Scientist: The target is a barstar (barnase inhibitor) domain-containing protein from Streptosporangiaceae, possibly just one domain of it: MSRGTVEEVSARDVASRIGAATPHRLDGTRMTTSAEAMDAIVEALEPPGDGFRHNLDAFYDVLTDLSWLPPGEHLLVWSDPSALWSEDRSAYDAIRVVLAEAVADGSSGESFLSVLIMTD

The starting antibody Fv, numbered sequentially along each chain, is: VH: EVQLVESGGGLVQPDGSLRLSCAVSGYSDFDDSVWNWIRQTPGKGLEWVASVRRSGTTHYNPSVKGRITISRDGSKNTFYLQMNSLRAEDTAVYYCAKRSLDYSLLPFDVWGQGTLVTVSS VL: DIQLTQSPSSLSASVGDRVTITCRASKSSPDLIDLLLNWYQQKPGRAPKLLIYAASNLQSGVPSRFSGSGSGTHFTLTISSLQPEDFATYYCQQGSIKTYTFGQGTKVEIK

Computed backbone of the complex, before any changes:
Amino acid sequence: MSRGTVEEVSARDVASRIGAATPHRLDGTRMTTSAEAMDAIVEALEPPGDGFRHNLDAFYDVLTDLSWLPPGEHLLVWSDPSALWSEDRSAYDAIRVVLAEAVADGSSGESFLSVLIMTD
Amino acid sequence: EVQLVESGGGLVQPDGSLRLSCAVSGYSDFDDSVWNWIRQTPGKGLEWVASVRRSGTTHYNPSVKGRITISRDGSKNTFYLQMNSLRAEDTAVYYCAKRSLDYSLLPFDVWGQGTLVTVSS
Amino acid sequence: DIQLTQSPSSLSASVGDRVTITCRASKSSPDLIDLLLNWYQQKPGRAPKLLIYAASNLQSGVPSRFSGSGSGTHFTLTISSLQPEDFATYYCQQGSIKTYTFGQGTKVEIK
Repeated sequence: MSRGTVEEVSARDVASRIGAATPHRLDGTRMTTSAEAMDAIVEALEPPGDGFRHNLDAFYDVLTDLSWLPPGEHLLVWSDPSALWSEDRSAYDAIRVVLAEAVADGSSGESFLSVLIMTD
Repeated sequence: EVQLVESGGGLVQPDGSLRLSCAVSGYSDFDDSVWNWIRQTPGKGLEWVASVRRSGTTHYNPSVKGRITISRDGSKNTFYLQMNSLRAEDTAVYYCAKRSLDYSLLPFDVWGQGTLVTVSS
Repeated sequence: DIQLTQSPSSLSASVGDRVTITCRASKSSPDLIDLLLNWYQQKPGRAPKLLIYAASNLQSGVPSRFSGSGSGTHFTLTISSLQPEDFATYYCQQGSIKTYTFGQGTKVEIK
């Protein structure tokens, strides 16, 4: 049904999972608040212009647009997710919910989002 | 202080139409918010009906899709629920509500007082 | 997709009683994630009022006798010492970015 996926992967499996997809890497050690996490994710996708990045609706809109990105799979590769999870569990849960729903809803164009959560 | 006030409820015949309004005051970020309609009946309790996001994108409970349209007008700080082809099961108190924009919360943090819609012949 | 079932549907209690209400989800959110579960209080003729957000966080202005706990598919609302103003109906609610589900409600009545 959905083109994209949300997956948990180990470091050794990341390269094979990326394949022909375009990776967008996140350094989870710098993502210790909801605002930092949303900013890091949005920045990794390099949308044009500016805007509000600190609320879940602006965040969802970026994740389901992707019209500025080349066709194909775009992978958010989230290393060290435990930083957010341990510092603000509610923020982690909310961001994971929005990521999952955005991936499931997809975009209208030829670019689409997947998320890889690093286990190690 | 944010306040939401519903209007437009009343008695309507089956297959009729009605438009509800929710006027928002005390809030400067109307265009950046997510606005909702939630209805309540004695038999089904609270049921989310529709939402409209700042982009103009709308979402609907499947139970009402195709008959009900949510819309908003930022110039009037007001959003609306257009209800068509009304049925007995649409009889309810209709609340408008603001969904929280907080990154760690998705609750309905401000509610209106409710307006009654009665569908009967 | 997710159905929320509250237990009990109604209860009778006296002022001073400890009251516990449960909310169970038909499943956790798709694939991995804890629910963003919220609790509301509603008095007759009034709009619902937010009490607890994200399972355990007390909304501003809500008395400390209210608390929430739980994760996954099982959540509880506790009133440690029931007061006269607490006789009401309580609803749990699961939020998402798009769709929202409420429990059927739990009516707390005076014994």

Colleague: All structures and effects here come from computational prediction, and real binding may differ.

Scientist: What does VH R54H+D102E do? R54 in CDR-H2 rests on the target's A58, while D102 in CDR-H3 grazes its L56.

Colleague: Predicted affinity increases, making this the current lead. VH H54 has no steady contact, and VH E102 still only grazes L56. VH L101 now meets the target's N55 and D57, while VL I33 leaves its D93. The loops may settle more favorably, but neither swap can take the credit alone.

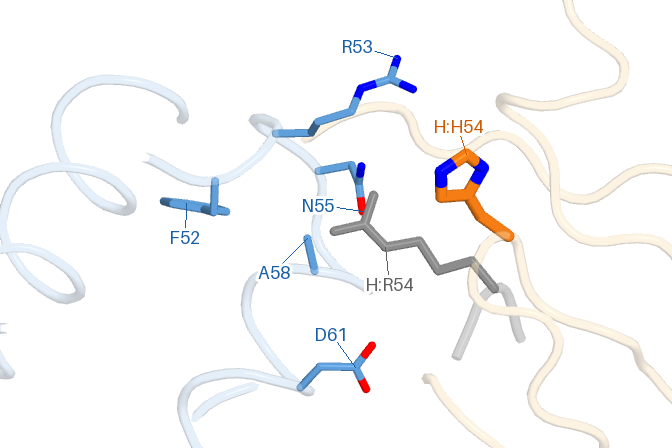
VH R54H near the target's N55, A58 and D61, with the old side chain gray, the new one orange and target residues blue. Dashes in these pictures mark polar contacts in a single prediction; the description keeps to bonds found in a majority of the models.

Scientist: And VL L36F? That CDR-L1 leucine lies against the target's helical A94 and V97.

Colleague: It ranks about the same, so leucine stays. The pose shifts, with the phenylalanine touching only V97 and VL L35 reaching the target's S90. Repositioning seems to accommodate the ring without benefit.

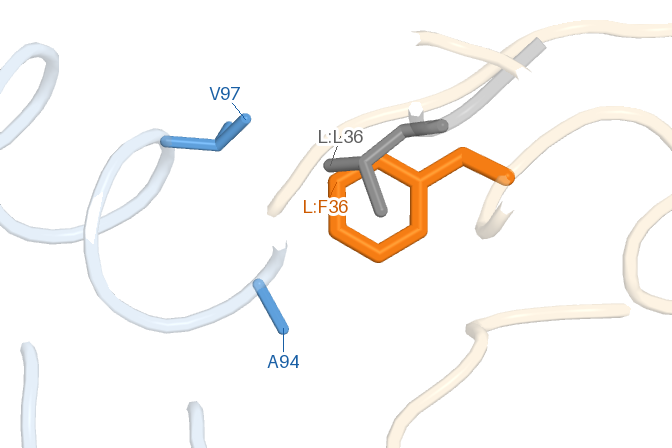
VL L36F beside the target's A94 and V97.

Scientist: VH L101 in CDR-H3 contacts the target's N55 and D57. What happens with L101G?

Colleague: Predicted affinity holds level, and the current lead stands. The glycine's backbone hydrogen-bonds to the backbone of the target's L56, perhaps offsetting the lost side-chain packing.

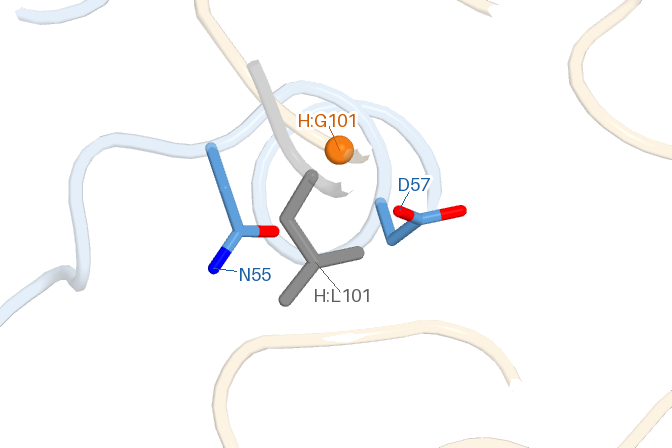
VH L101G with the target's N55 and D57.

Scientist: How about VH Y103H? This CDR-H3 tyrosine touches the target's M38 and H54, and has a backbone hydrogen bond with its S34.

Colleague: The mutant performs similarly in silico and isn't kept. Histidine preserves the hydrogen bond and packs against S34 instead, so the larger ring appears dispensable.

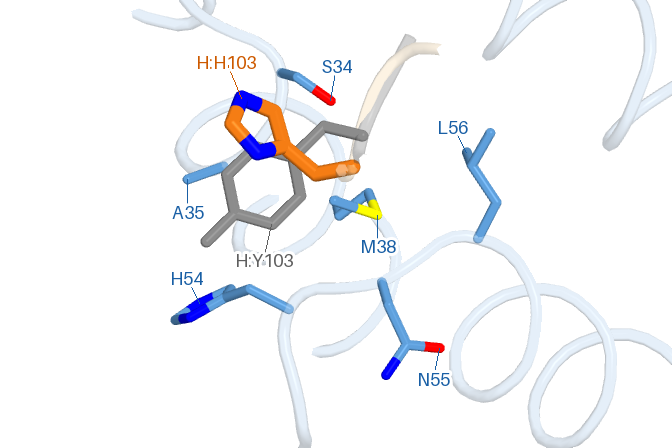
VH Y103H among the target's S34, M38 and H54.

Scientist: VH T57 in CDR-H2 has no consistent contact with the target. What comes of T57S?

Colleague: It is predicted to boost binding and joins the current lead. Serine makes no steady contact either, so the contacts don't explain the gain. Removing a methyl group might affect the loop's shape.

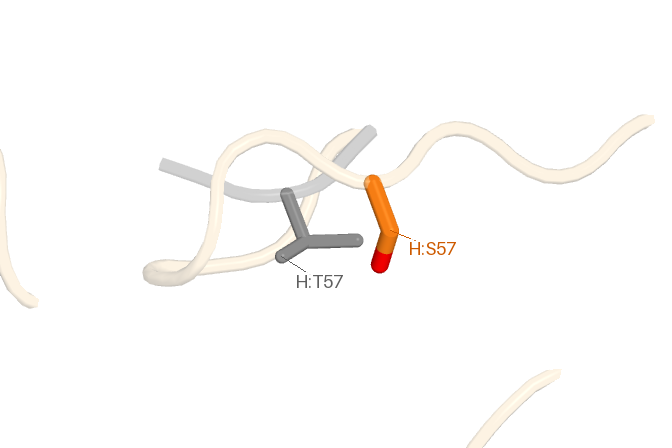
VH T57S, with no target residue near enough to draw.

Scientist: Next is VL D34Q in CDR-L1. The aspartate forms a salt bridge with the target's R89 and sits against its likewise negative D93.

Colleague: This mutant outperforms the current lead in silico and replaces it. Glutamine gives up the salt bridge, but hydrogen-bonds to D93 and packs against the target's R96 and V97. The neutral amide probably turns a repulsion into an attraction, while its extra length helps it lie along the helix.

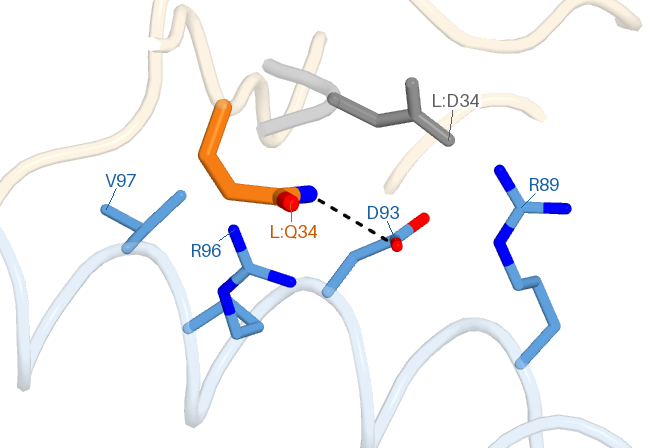
VL D34Q near the target's R89, D93, R96 and V97.

Scientist: In the current lead, VH H54 now touches the target's D57. What if H54R restores the arginine?

Colleague: It ranks worse, so histidine remains. Arginine touches D57 and adds a salt bridge to the target's D61, but VH L101 loses its contact with D57. The long side chain may disturb the neighboring packing. This suggests histidine contributed to the earlier paired gain, although the background has changed.

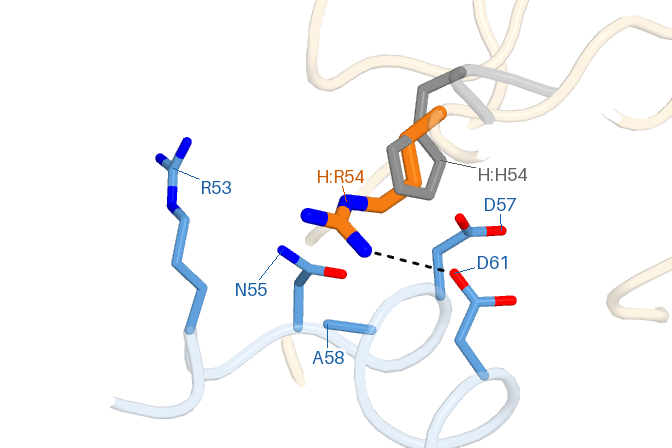
VH H54R beside the target's D57, A58 and D61.

Scientist: What about VH L106S, where the CDR-H3 leucine packs against the target's L56?

Colleague: Predicted affinity decreases sharply, and the swap is dropped. Serine finds no lasting contact, and the pose moves. VH L105 takes up the target's L56 and V97, but VL Q34 loses D93 and R96, and VL L36 loses A94. The leucine pairing likely acts as a hydrophobic anchor that a small polar residue cannot supply.

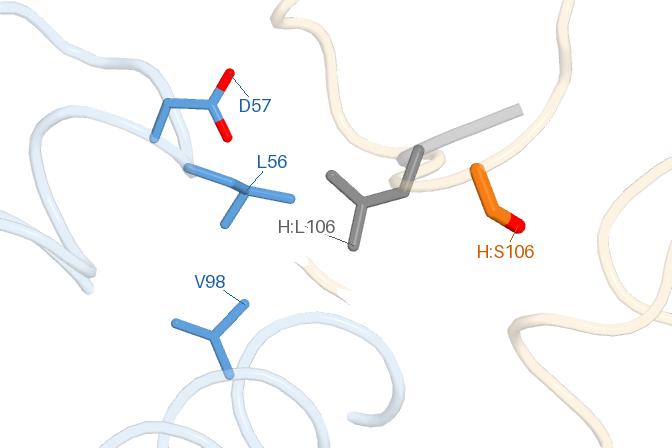
VH L106S with the target's L56, D57 and V98.

Scientist: VH R53 in CDR-H2 forms salt bridges with the target's D57 and D61, hydrogen-bonds to D57's backbone and leans on Y60. How does R53E fare?

Colleague: It underperforms by a wide margin in silico, so arginine stays. Glutamate still touches D57, but the salt bridges, hydrogen bond and Y60 contact disappear. Its negative charge faces both aspartates, which probably repel it.

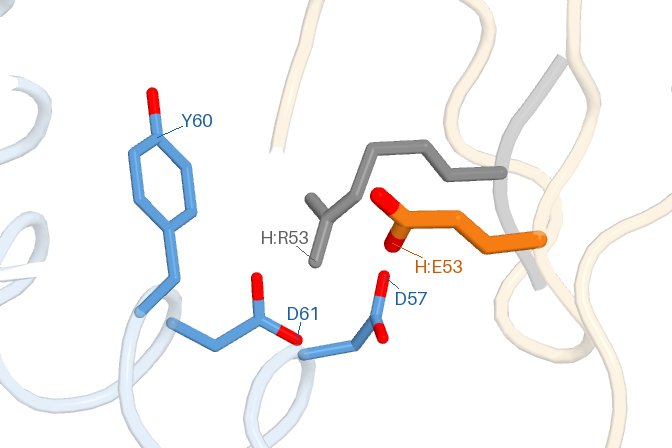
VH R53E facing the target's D57, Y60 and D61.

Scientist: And VL S96R? The CDR-L3 serine just brushes the target's E101.

Colleague: That swap is predicted to diminish binding and isn't carried forward. Arginine packs against E101 and forms a salt bridge with it, yet VH R53 comes off the target's Y60. The new charge pair may not repay the disturbance elsewhere.

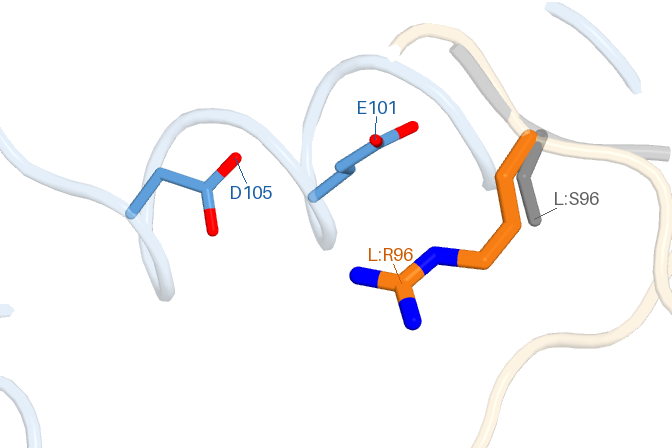
VL S96R near the target's E101 and D105.

Scientist: VL L35 in CDR-L1 only skims the target's D93 and V97. What does L35I do?

Colleague: Predicted affinity is essentially unchanged, and leucine is retained. Isoleucine skims the same residues, so branching probably matters little at such a light contact.

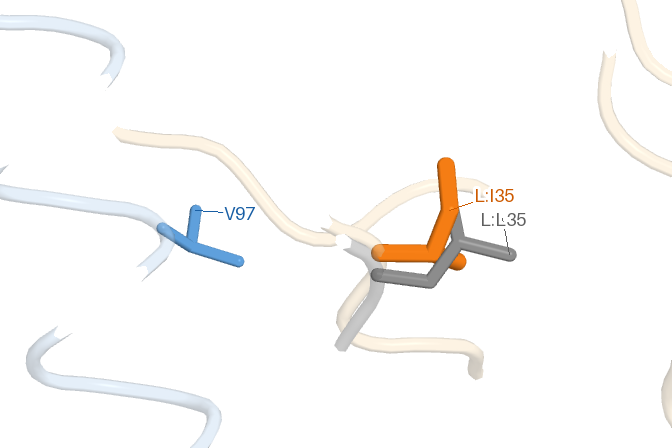
VL L35I next to the target's V97.

Scientist: What happens with VH R99G? This CDR-H3 arginine has a salt bridge to the target's D57.

Colleague: The mutant ranks far worse and is set aside. Glycine has no stable contact, and the pose shifts. VH R53 loses its hydrogen bond to D57's backbone, VH L101 leaves D57, and VH L106 leaves the target's L56. The arginine seems to position the surrounding interface, and glycine may also loosen the loop.

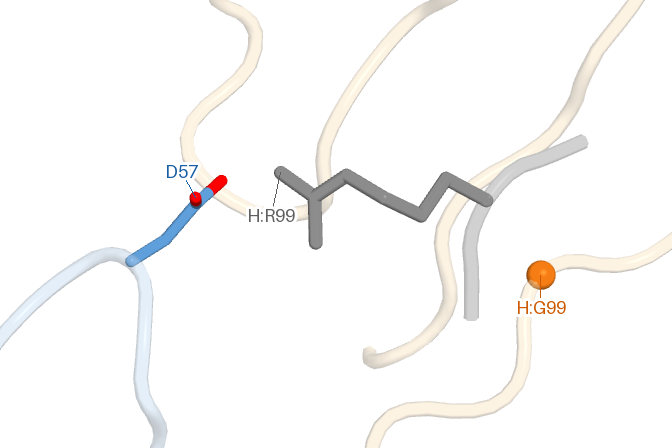
VH R99G with the target's D57.

Scientist: Now VL K98P in CDR-L3. The lysine packs against the target's Y60 and D105, forms a salt bridge with D105 and has a backbone hydrogen bond with E101.

Colleague: It underperforms severely in silico, leaving the current lead in place. No reliable pose emerges, so its contacts are uncertain. Proline lacks both the positive charge and the backbone NH, and it constrains the loop. Any of these could contribute.

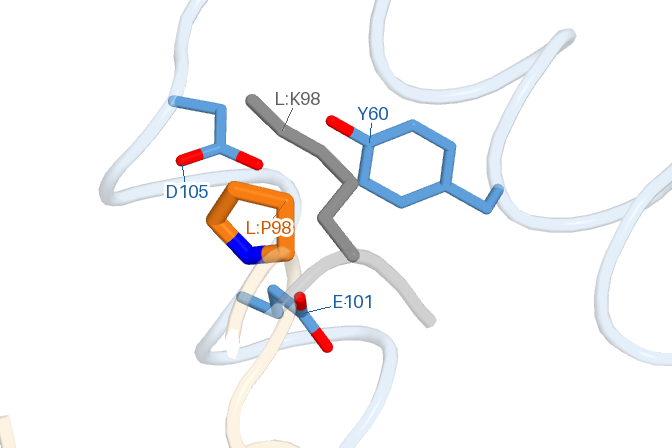
VL K98P overlaid on the earlier design's pose, with the target's Y60, E101 and D105.

Scientist: What about VL S29L+L32Y in CDR-L1? S29 has no regular contact, while L32 rests on E8 in a strand of the target.

Colleague: Together they are predicted to diminish binding greatly, and neither is kept. VL L29 remains without steady contact, and VL Y32 merely grazes the target's V6, E8 and R96. VH H54 and VH Y103 gain contacts with its A58 and S34, respectively, but VL Q34 loses D93 and R96, and VL I97 loses its packing on E101. Added bulk may unsettle the VL loops, though the swaps' effects can't be separated.

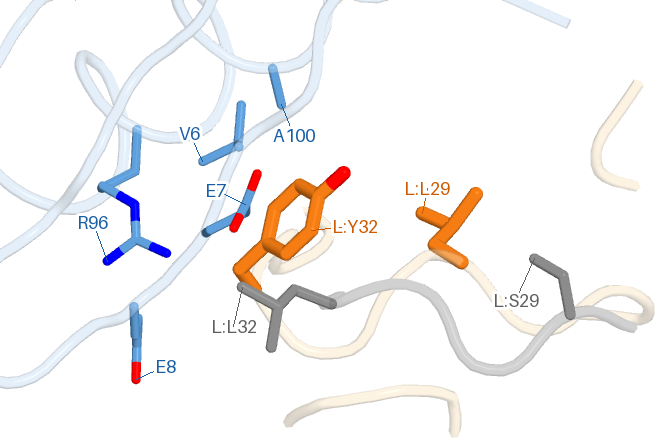
VL S29L+L32Y with the target's V6, E8 and R96.

Scientist: And VL G95K? That CDR-L3 glycine makes only slight contact with the target's V97.

Colleague: Predicted affinity decreases steeply, so glycine stays. Lysine finds no steady partner, and the pose changes. VH L105 replaces VH L106 against the target's L56, and VL Q34 again loses D93 and R96. The loop may need glycine's small size or backbone freedom here.

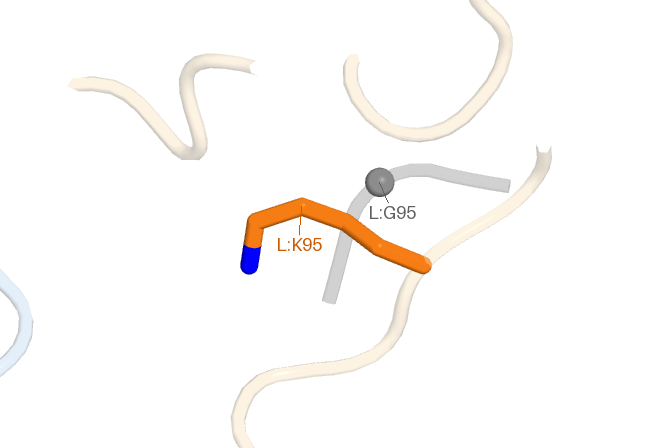
VL G95K with the old binder overlaid on the new pose and no target residue close enough to draw.

Scientist: Which design comes out best overall?

Colleague: The one carrying VH R54H+T57S+D102E and VL D34Q. It ranks far better than the start, with a confidently predicted interface.

Its sequence is: VH: EVQLVESGGGLVQPDGSLRLSCAVSGYSDFDDSVWNWIRQTPGKGLEWVASVRHSGSTHYNPSVKGRITISRDGSKNTFYLQMNSLRAEDTAVYYCAKRSLEYSLLPFDVWGQGTLVTVSS VL: DIQLTQSPSSLSASVGDRVTITCRASKSSPDLIQLLLNWYQQKPGRAPKLLIYAASNLQSGVPSRFSGSGSGTHFTLTISSLQPEDFATYYCQQGSIKTYTFGQGTKVEIK

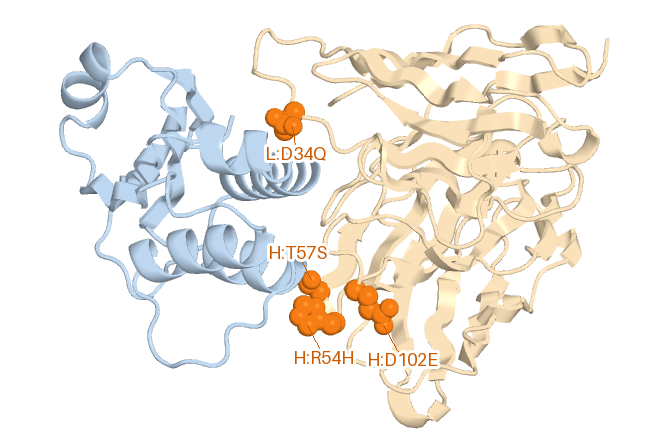
The final complex, with the target pale blue, the binder pale orange and side chains that differ from the start as orange spheres.

Scientist: So what does this target want from a binder?

Colleague: The predictions favor arginines at VH 53 and 99 facing the target's acidic D57 and D61 patch, with a hydrophobic leucine at VH 106 against its L56. They favor a neutral amide at VL 34 beside the target's D93, and lysine at VL 98 to reach its Y60, E101 and D105. VL I97 also spans the target's L56, Y60 and V98, though no mutant probes it. Histidine is preferred to arginine at VH 54, and serine to threonine at VH 57. VH 101 and 103 and VL 35 and 36 tolerate the swaps tried.

The predictions disfavor acids facing the target's aspartates, stripping the anchoring side chains, proline at VL 98, and long basic residues at VL 95 or 96. An added salt bridge need not raise predicted affinity when contacts elsewhere are lost.